Target, a nitroreductase domain-containing protein from Streptosporangiales: MSPTLVSADLGVRRLLFAAGQAPSVYNTQPWRFHVVPGRRIELLADPDRRLRVADPRGRSMMVSCGAALFNLRLAVRYVGRRPIVWLLPDPAEHPLLMAAVRTADGRPVRGENRELYELIPVRRTSREPFSDRPVPPSVLGDLRIAASREGASLVPLDAEGVAEMLDHVALAEDELSRDHDYQAELAAWTMPGARFDGVPAYAHGPRPVRDPAPVRDFGRHERDARFEEHPQLVVLTTQGDRPIDWLRAGQALQRVLLTATRHGLSASFLNQPLDLRDMRRRRDPHHRRGHAQMIIRLGYGPQVPGSPRRPASELERQDA

Starting minibinder: MELRLTAEEAAEAVDFLFEKFADDDEFADPVQLIIVDNEDDPSAPPDIVLYVNERQYEALKAR

Computed backbone of the complex, before any changes:
């Protein structure tokens, strides 16, 4: 078994570019990579990009890193290699080391692994209104399978569950709107200007004309719109709420989002209740359905531009 | 699914899965592992948890 991705520099940059296309909280892109030539690629969390107010435990940062890890796995497969992934290999001595990825010989990629890799540049977070066209049960089934293959569960909400969740989102948004530190942090990642991170104005979406609505309020909106009457929400859950669960939830999230993209679905997130929970450093006391890691809104909406991404040269950490 | 194995057992399982599914792209999902402490005997060598899907699990069970 050849455990190495040999150092053809263009090959490694392709892998890092793919990994860096992953979604992240506020588009913070809180990852860096350390390439150990001939041996492995290490994925590290970047604590300078953690949301100190919204994400004091680093849960969203690690979910974000998990999404990048899933893209890295796909990229390794795409170049004809098999990834061997050590998750959290040394949390006591290297707490920022999220994963170490080695490779083995493989076959030319085909089937689902090829498809999902090719959808990485297509996937978008859309905060536009969606139609009321229902997501077919077969498509929801495929999304649930995608989450399950990564060790998580995806729980579609029925109409009563959606109404309850939107009430929770509205209450969380109301409380967060009065939190000066939270709003300052959100503003810092939504400021206009030429940047390779954060959420630019064109990605904020319109302001809803009625409440509760299935969107996050970024505070700057150039238009108003009516959002779908019957929002379709799914909750990504894990059995535990430990760092390993967050990292695995991130891999599951990205697999779900790429599978949704394959079906022509649009997605965005309503994590305000989870932000409030994390700020208060509480565990979910009602975890009979598992621990919620992401609240995902699904539907059929217009195509949207992609969010900016850091160049691959900024992602690689120099060896100390 | 999770399989808690010794380091030697994990190495054997990984080699088996790579050989068994060499030509099957859908079963070439990454091998994912973590090191876990032996909670019952902290002085014992650590175990490895191997994350497997159902088909991988059944293949390992049947070997």
């Amino acid at each position: 078994m050849s455990p190495t991705l040999v150092s053809a520099d263009l090959g490694v940059r392709r892998l890092l570019f793919a990994a860096g296309q992953a979604p992240s909280v506020y588009n913070t892109q809180p990852w860096r990579f350390h390439v150990v030539p001939g041996r492995r690629i290490e994925l590290l969390a970047d604590p300078d990009r953690r949301l100190r107010v919204a994400d004091p435990r680093g849960r969203s940062m690690m979910v974000s890193c998990g999404a990048a890890l899933f893209n890295l796995r796909l990229a390794v497969r795409y170049v004809g290699r098999r990834p061997i992934v050590w998750l959290l290999p040394d949390p006591a001595e290297h707490p920022l080391l999220m994963a170490a990825v080695r490779t083995a010989d493989g076959r030319p990629v085909r089937g689902e692994n090829r498809e999902l890799y090719e959808l990485i540049p297509v996937r978008r977070t859309s905060r536009e209104p969606f139609s009321d066209r229902p997501v077919p049960p077969s498509v929801l089934g495929d999304l649930r399978i995608a989450a399950s293959r990564e060790g998580a569960s995806l729980v579609p909400l029925d109409a009563e569950g959606v109404a309850e969740m939107l009430d929770h989102v509205a209450l969380a948004e109301d409380e967060l709107s009065r939190d000066h530190d939270y709003q300052a942090e959100l503003a810092a990642w939504t400021m206009p200007g030429a940047r390779f991170d954060g959420v630019p104005a064109y990605a904020h979406g319109p302001r809803p004309v009625r409440d509760p609505a299935p969107v996050r309020d970024f505070g700057r909106h150039e238009r108003d719109a009516r959002f779908e009457e019957h929002p379709q929400l799914v909750v990504l859950t894990t059995q535990g709420d430990r760092p390993i669960d967050w990292l695995r939830a991130g891999q599951a999230l990205q697999r779900v989002l790429l599978t949704a993209t394959r079906h022509g679905l649009s997605a965005s997130f309503l994590n305000q209740p989870l932000d409030l929970r994390d700020m208060r450093r509480r565990r979910d006391p009602h975890h009979r359905r598992g621990h919620a890691q992401m609240i995902i809104r699904l539907g059929y909406g217009p195509q949207v531009p992609g969010s900016p991404r850091r160049p691959a040269s900024e992602l690689e950490r120099q060896d100390a | 699914m999770e399989l808690r194995l010794t380091a030697e057992e994990a190495a054997e399982a990984v080699d088996f899965l790579f050989e068994k599914f060499a030509d099957d792209d859908e079963f070439a999902d990454p091998v994912q592992l973590i090191i876990v402490d032996n909670e019952d005997d902290p002085s014992a060598p650590p175990d490895i948890v191997l994350y497997v899907n159902e088909r991988q699990y059944e293949a390992l069970k049947a070997r």

Every structure and outcome below reflects a computational prediction of the interface, and none was measured in the lab.

## Variant 1: F18L

The F18L variant was predicted to bind the target more avidly than the starting design. In the binder's first helix, F18 had rested against target M1, R82, I84 and A104, with a backbone hydrogen bond to R82. Leucine kept all of this except the M1 contact. Elsewhere, binder V31 came against target I84, while binder A22 lost its backbone hydrogen bonds to target R82 and R107. The smaller hydrophobic side chain may have let the helix and neighbouring strand settle more comfortably. This variant became the template, the best design so far, on which further edits were made.

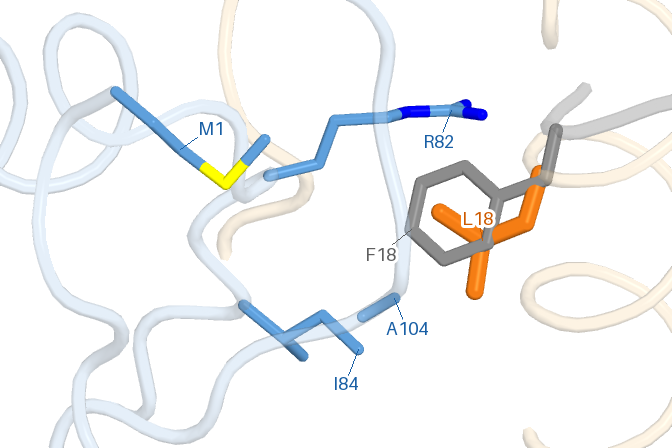
The F18L edit, with the old side chain in gray, the new one in orange, and target M1, R82, I84 and A104 in blue. These views use one predicted model apiece and draw its polar contacts as dashes; some don't hold up in repeat predictions, and the text doesn't count them.

## Variant 2: L33I and Y51Q

With L33I and Y51Q in place, the binder was predicted to fall far short of the template. Binder L33 had paired its backbone with target V85 and L87 and leaned on target W86, while binder Y51 had lain against target L87 and R248. The variant could not be placed reliably on the target. Branching near the backbone at 33 or loss of the ring at 51 could have been responsible, but the effects were not separable. Neither edit was kept.

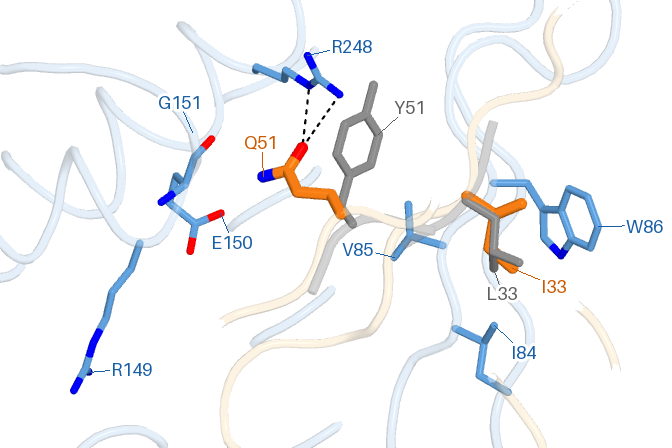
The L33I and Y51Q edits, with target I84, V85, W86, R149, E150, G151 and R248.

## Variant 3: Q32Y

Under Q32Y, the modelled interface became much weaker than the template's. Binder Q32, on the strand that paired with the target, had lain across target V85 and L87 and hydrogen-bonded to target Q251. No dependable arrangement of the complex emerged with tyrosine. Its long, rigid side chain may not have fitted the space that glutamine occupied, and the edit was dropped.

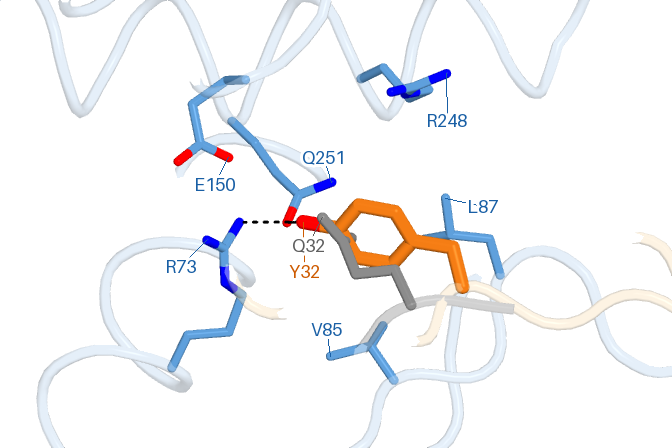
The Q32Y edit, with target R73, V85, L87, E150, R248 and Q251.

## Variant 4: Q32H and I34Y

The variant with Q32H and I34Y was expected to bind less avidly than the template. Histidine preserved the contacts with target V85 and L87 and the hydrogen bond to Q251. Further along the binder strand, I34 had touched target I244, and tyrosine also reached L87 and L88. Binder A28 gained a backbone hydrogen bond to target R77, but binder V31 and Y51 lost touch with target I84 and L87, respectively. The added rings may have crowded their neighbours, although neither edit could be blamed alone. Both were discarded.

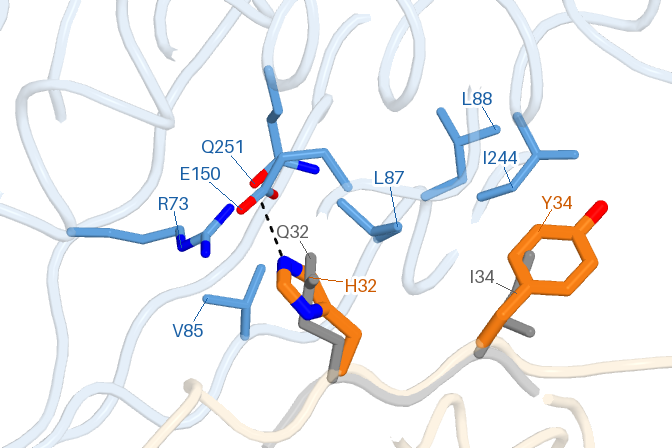
The Q32H and I34Y edits, with target residues including V85, L87, L88, I244 and Q251.

## Variant 5: L18R

With L18R in place, the binder was predicted to underperform the template by a wide margin. Binder L18 had sat against target R82, I84 and A104, and the arginine variant yielded no trustworthy binding geometry. A positive charge would plausibly be unwelcome beside nonpolar side chains and the target's own arginine. Leucine stayed.

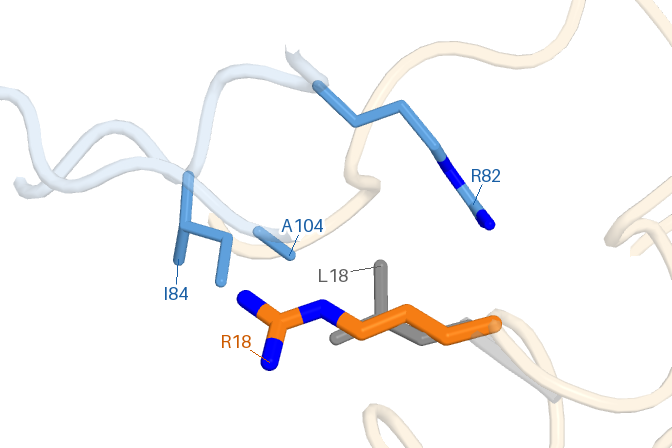
The L18R variant laid onto the earlier design's pose, with target R82, I84 and A104.

## Variant 6: V31F

Under V31F, the computed interface weakened sharply relative to the template. Binder V31 had touched target I84 and made a backbone-to-backbone hydrogen bond with target V85. Phenylalanine hardly engaged either residue, and a new contact between binder Y51 and target I244 did not compensate. The ring was probably too large to let the strands meet at this end, so valine was retained.

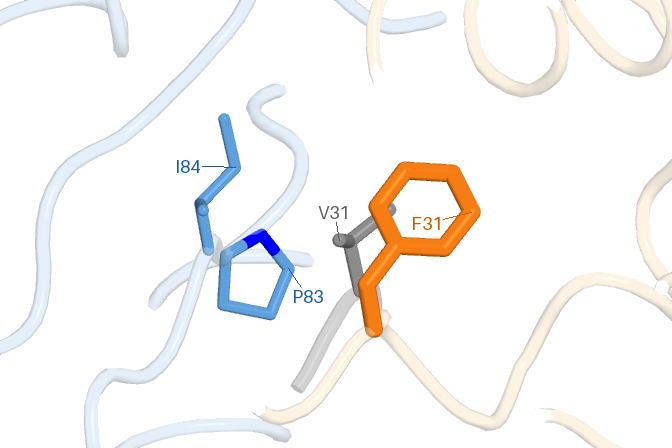
The V31F edit, with target P83 and I84.

## Variant 7: Y51W

The Y51W variant was predicted to bind less avidly than the template. From the binder's third strand, Y51 had contacted target L87 and R248, and tryptophan kept R248 but exchanged L87 for G151. Binder E2 gained a salt bridge to target R248, while binder V31 and Q32 lost their packing against target I84 and V85, respectively. The larger ring may have disturbed the fit along the paired strands. The edit was not kept.

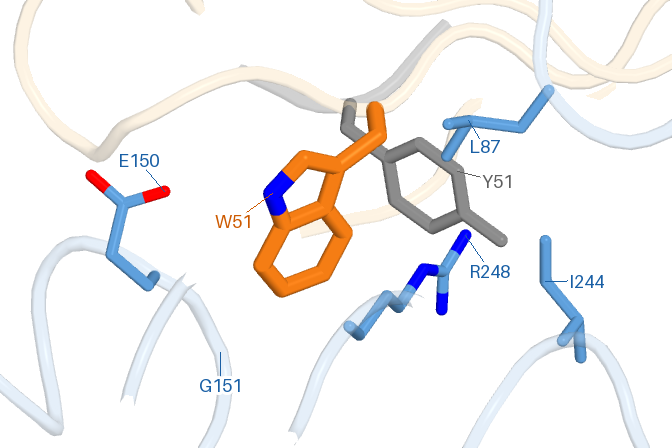
The Y51W edit, with target L87, E150, G151, I244 and R248.

## Variant 8: I35P

With I35P in place, the binder was expected to outbind the template. Toward the end of the binder's pairing strand, I35 had touched target W86. Proline held that contact and added target P89. Proline often disrupts a strand, but this position lay beyond the backbone hydrogen bonds to the target, where its compact ring could plausibly nestle against the tryptophan and proline. I35P joined F18L in the template.

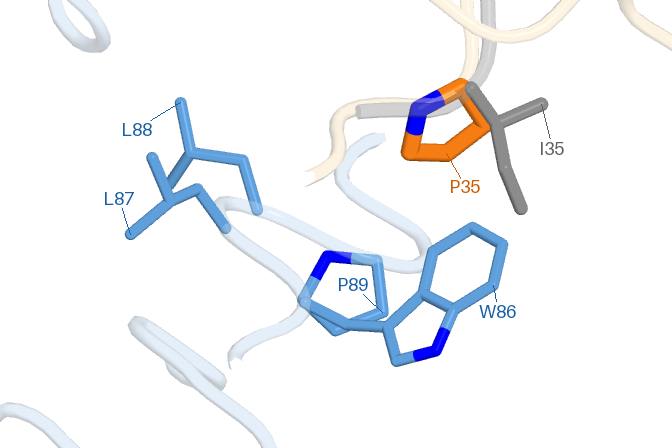
The I35P edit, with target W86, L87, L88 and P89.

## Variant 9: A28E and I34Q

Under A28E and I34Q, the predicted interface became stronger than the template's. In a binder loop, A28 had only grazed target R77. Glutamate formed a salt bridge with target R149 and rested against N113, though it also approached the like-charged target E112. At binder position 34, glutamine kept isoleucine's contact with target I244 but gave up L88. Binder D25 lost its salt bridge to target R77. The new charge pair was a plausible source of the gain, but neither edit was tested alone. Both entered the template.

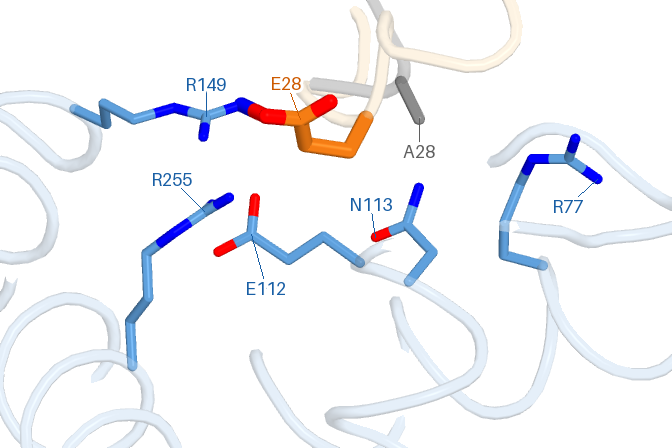
The A28E edit, with target R77, E112, N113, R149 and R255.

## Variant 10: Y51F

The Y51F variant was predicted to bind about as well as the template. Phenylalanine retained tyrosine's contacts with target L87 and R248 and added I244. This suggested that the hydroxyl was dispensable and that a six-membered ring suited the site better than the bulkier tryptophan had. The template kept Y51.

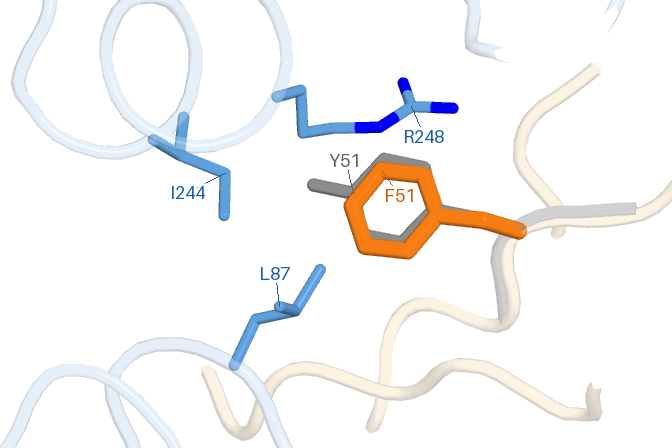
The Y51F edit, with target L87, I244 and R248.

## Variant 11: A22Y

With A22Y in place, the binder roughly matched the template in predicted binding. Binder A22, in the loop after the first helix, had made only marginal contact with target R82 and R107. Tyrosine spread across target R82, D105, G106 and R107. The contacts did not explain why this wider coverage brought no benefit, and the edit was not carried forward.

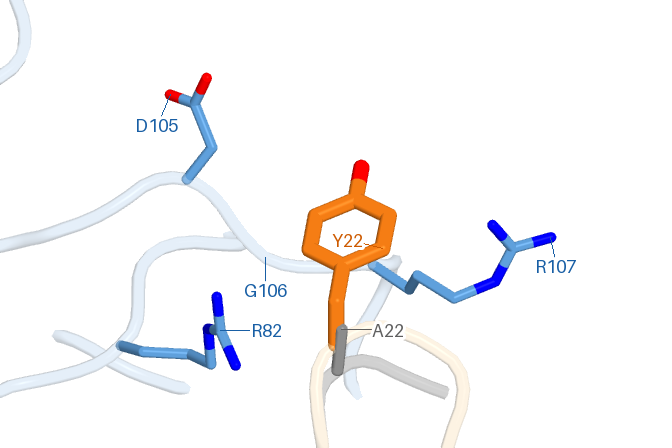
The A22Y edit, with target R82, D105, G106 and R107.

## Variant 12: L33A

Under L33A, the modelled interface became weaker than the template's. Alanine maintained the backbone hydrogen bonds with target V85 and L87 and still touched W86, so the set of partners did not account for the decline. A methyl group presumably covered less of the tryptophan ring than leucine had. Binder L33 was retained.

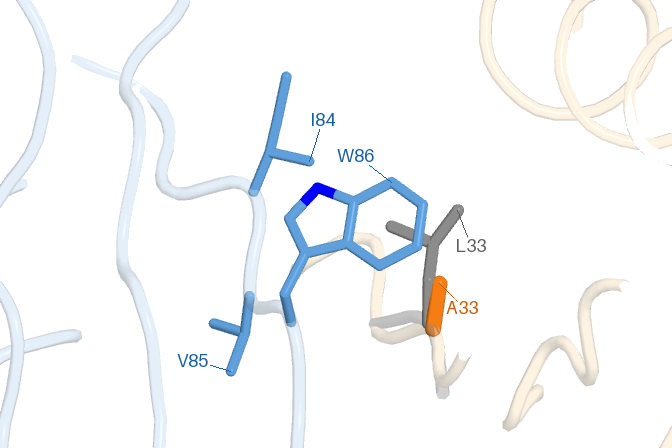
The L33A edit, with target I84, V85 and W86.

## Variant 13: A22Y and L33A

The variant combining A22Y and L33A was expected to bind less avidly than the template. Binder Y22 again lay against target R82 and D105 to R107, and binder A33 kept the strand pairing and the contact with target W86. Given the results for each edit alone, L33A was the likely cause, and the extra loop contacts did not rescue it. The template was unchanged.

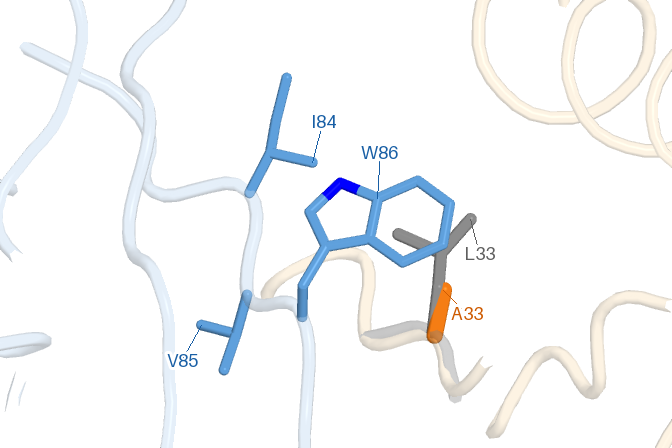
The L33A edit in the combined variant, with target I84, V85 and W86.

## Variant 14: D23A

With D23A in place, the binder was computed to underperform the template. Binder loop residue D23 had lain against target R107 and formed a salt bridge with it, whereas alanine scarcely reached it. A new salt bridge between binder E2 and target R242 did not make up the difference. The charge pair in the loop appeared to matter, and aspartate stayed.

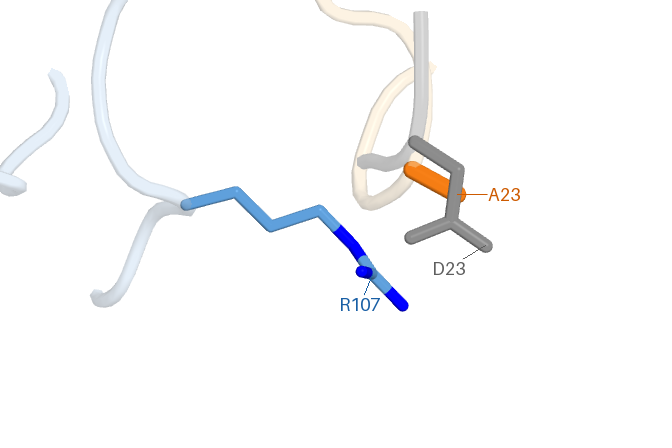
The D23A edit, with target R107.

## Variant 15: F27H and Y51F

Under F27H and Y51F, the predicted interface was neither clearly stronger nor weaker than the template's. Binder position 27 remained peripheral, with phenylalanine skimming target R82 and histidine skimming target R77 and N113. Binder F51 again added target I244 to L87 and R248.

The surrounding loop traded partners. Binder D24 gained a backbone hydrogen bond to target R77, and target R110 gained a backbone hydrogen bond with binder D25 and a salt bridge with binder E26. Binder D29 lost both its salt bridge to target R255 and its unfavourable proximity to target E150. These changes may have cancelled out, and neither edit was adopted.

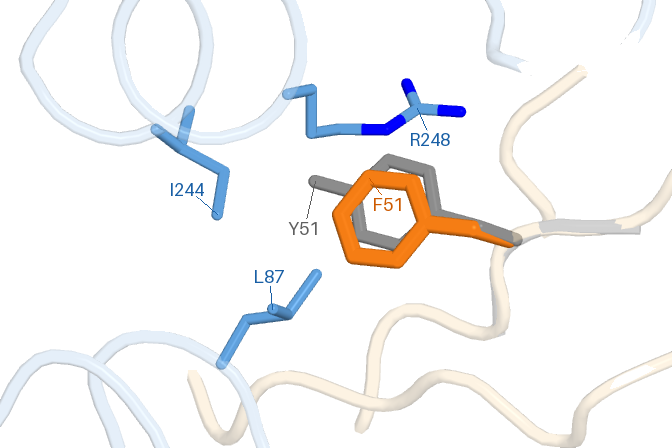
The Y51F edit in the combined variant, with target L87, I244 and R248.

## Variant 16: A22E

The A22E variant was predicted to bind about as avidly as the template. Like alanine, glutamate stayed at the fringe of target R82 and R107, forming no salt bridge with either. Simply placing an acid near these arginines seemed insufficient, and the edit was left out.

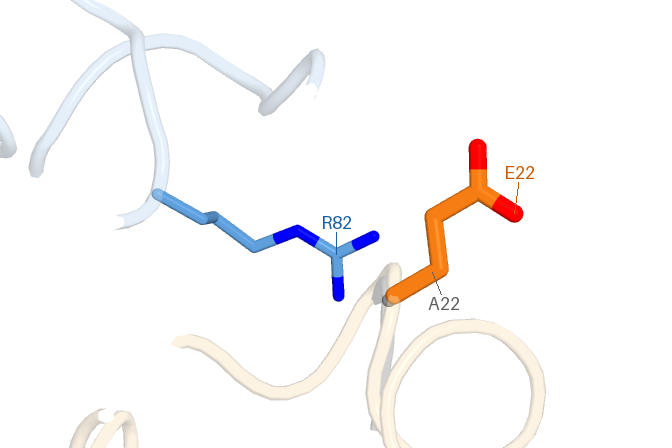
The A22E edit, with target R82.

## The final design

The best design overall was variant 9, which carried F18L, A28E, I34Q and I35P. Its interface was modelled with confidence, and it was predicted to bind far better than the starting design.

Final sequence: MELRLTAEEAAEAVDFLLEKFADDDEFEDPVQLQPVDNEDDPSAPPDIVLYVNERQYEALKAR

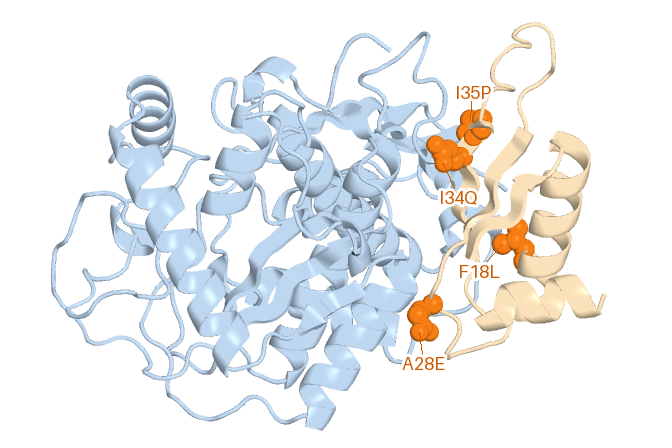
The whole final complex, with the target in pale blue, the binder in pale orange, and the side chains that differ from the start as orange spheres.

## What the target wanted from a binder

The predictions favoured a binder strand paired with target V85 and L87 through the backbones of binder positions 31 and 33. Along that strand, they preferred a compact valine at 31, a glutamine at 32 reaching target Q251, a leucine at 33 against target W86, and a proline at 35 against target W86 and P89. Binder I48 also lay against that tryptophan, and glutamine was accommodated at 34. Beside the strand, leucine did best of the residues tried at binder position 18, while tyrosine or phenylalanine at 51 suited target L87 and R248.

The predictions also favoured an acidic binder loop whose side chains actually reached the target's arginines. In the final design, binder D23 paired with target R107, binder D25 with target R110, binder E28 with target R149, and binder D29 with target R149 and R255.

The binder changes to avoid were a positive charge at 18, phenylalanine at 31, tyrosine at 32, tryptophan at 51, and trimming 23 or 33 to alanine. L33I with Y51Q and Q32H with I34Y were disfavoured as pairs, while extra bulk or negative charge at 22 brought no predicted gain.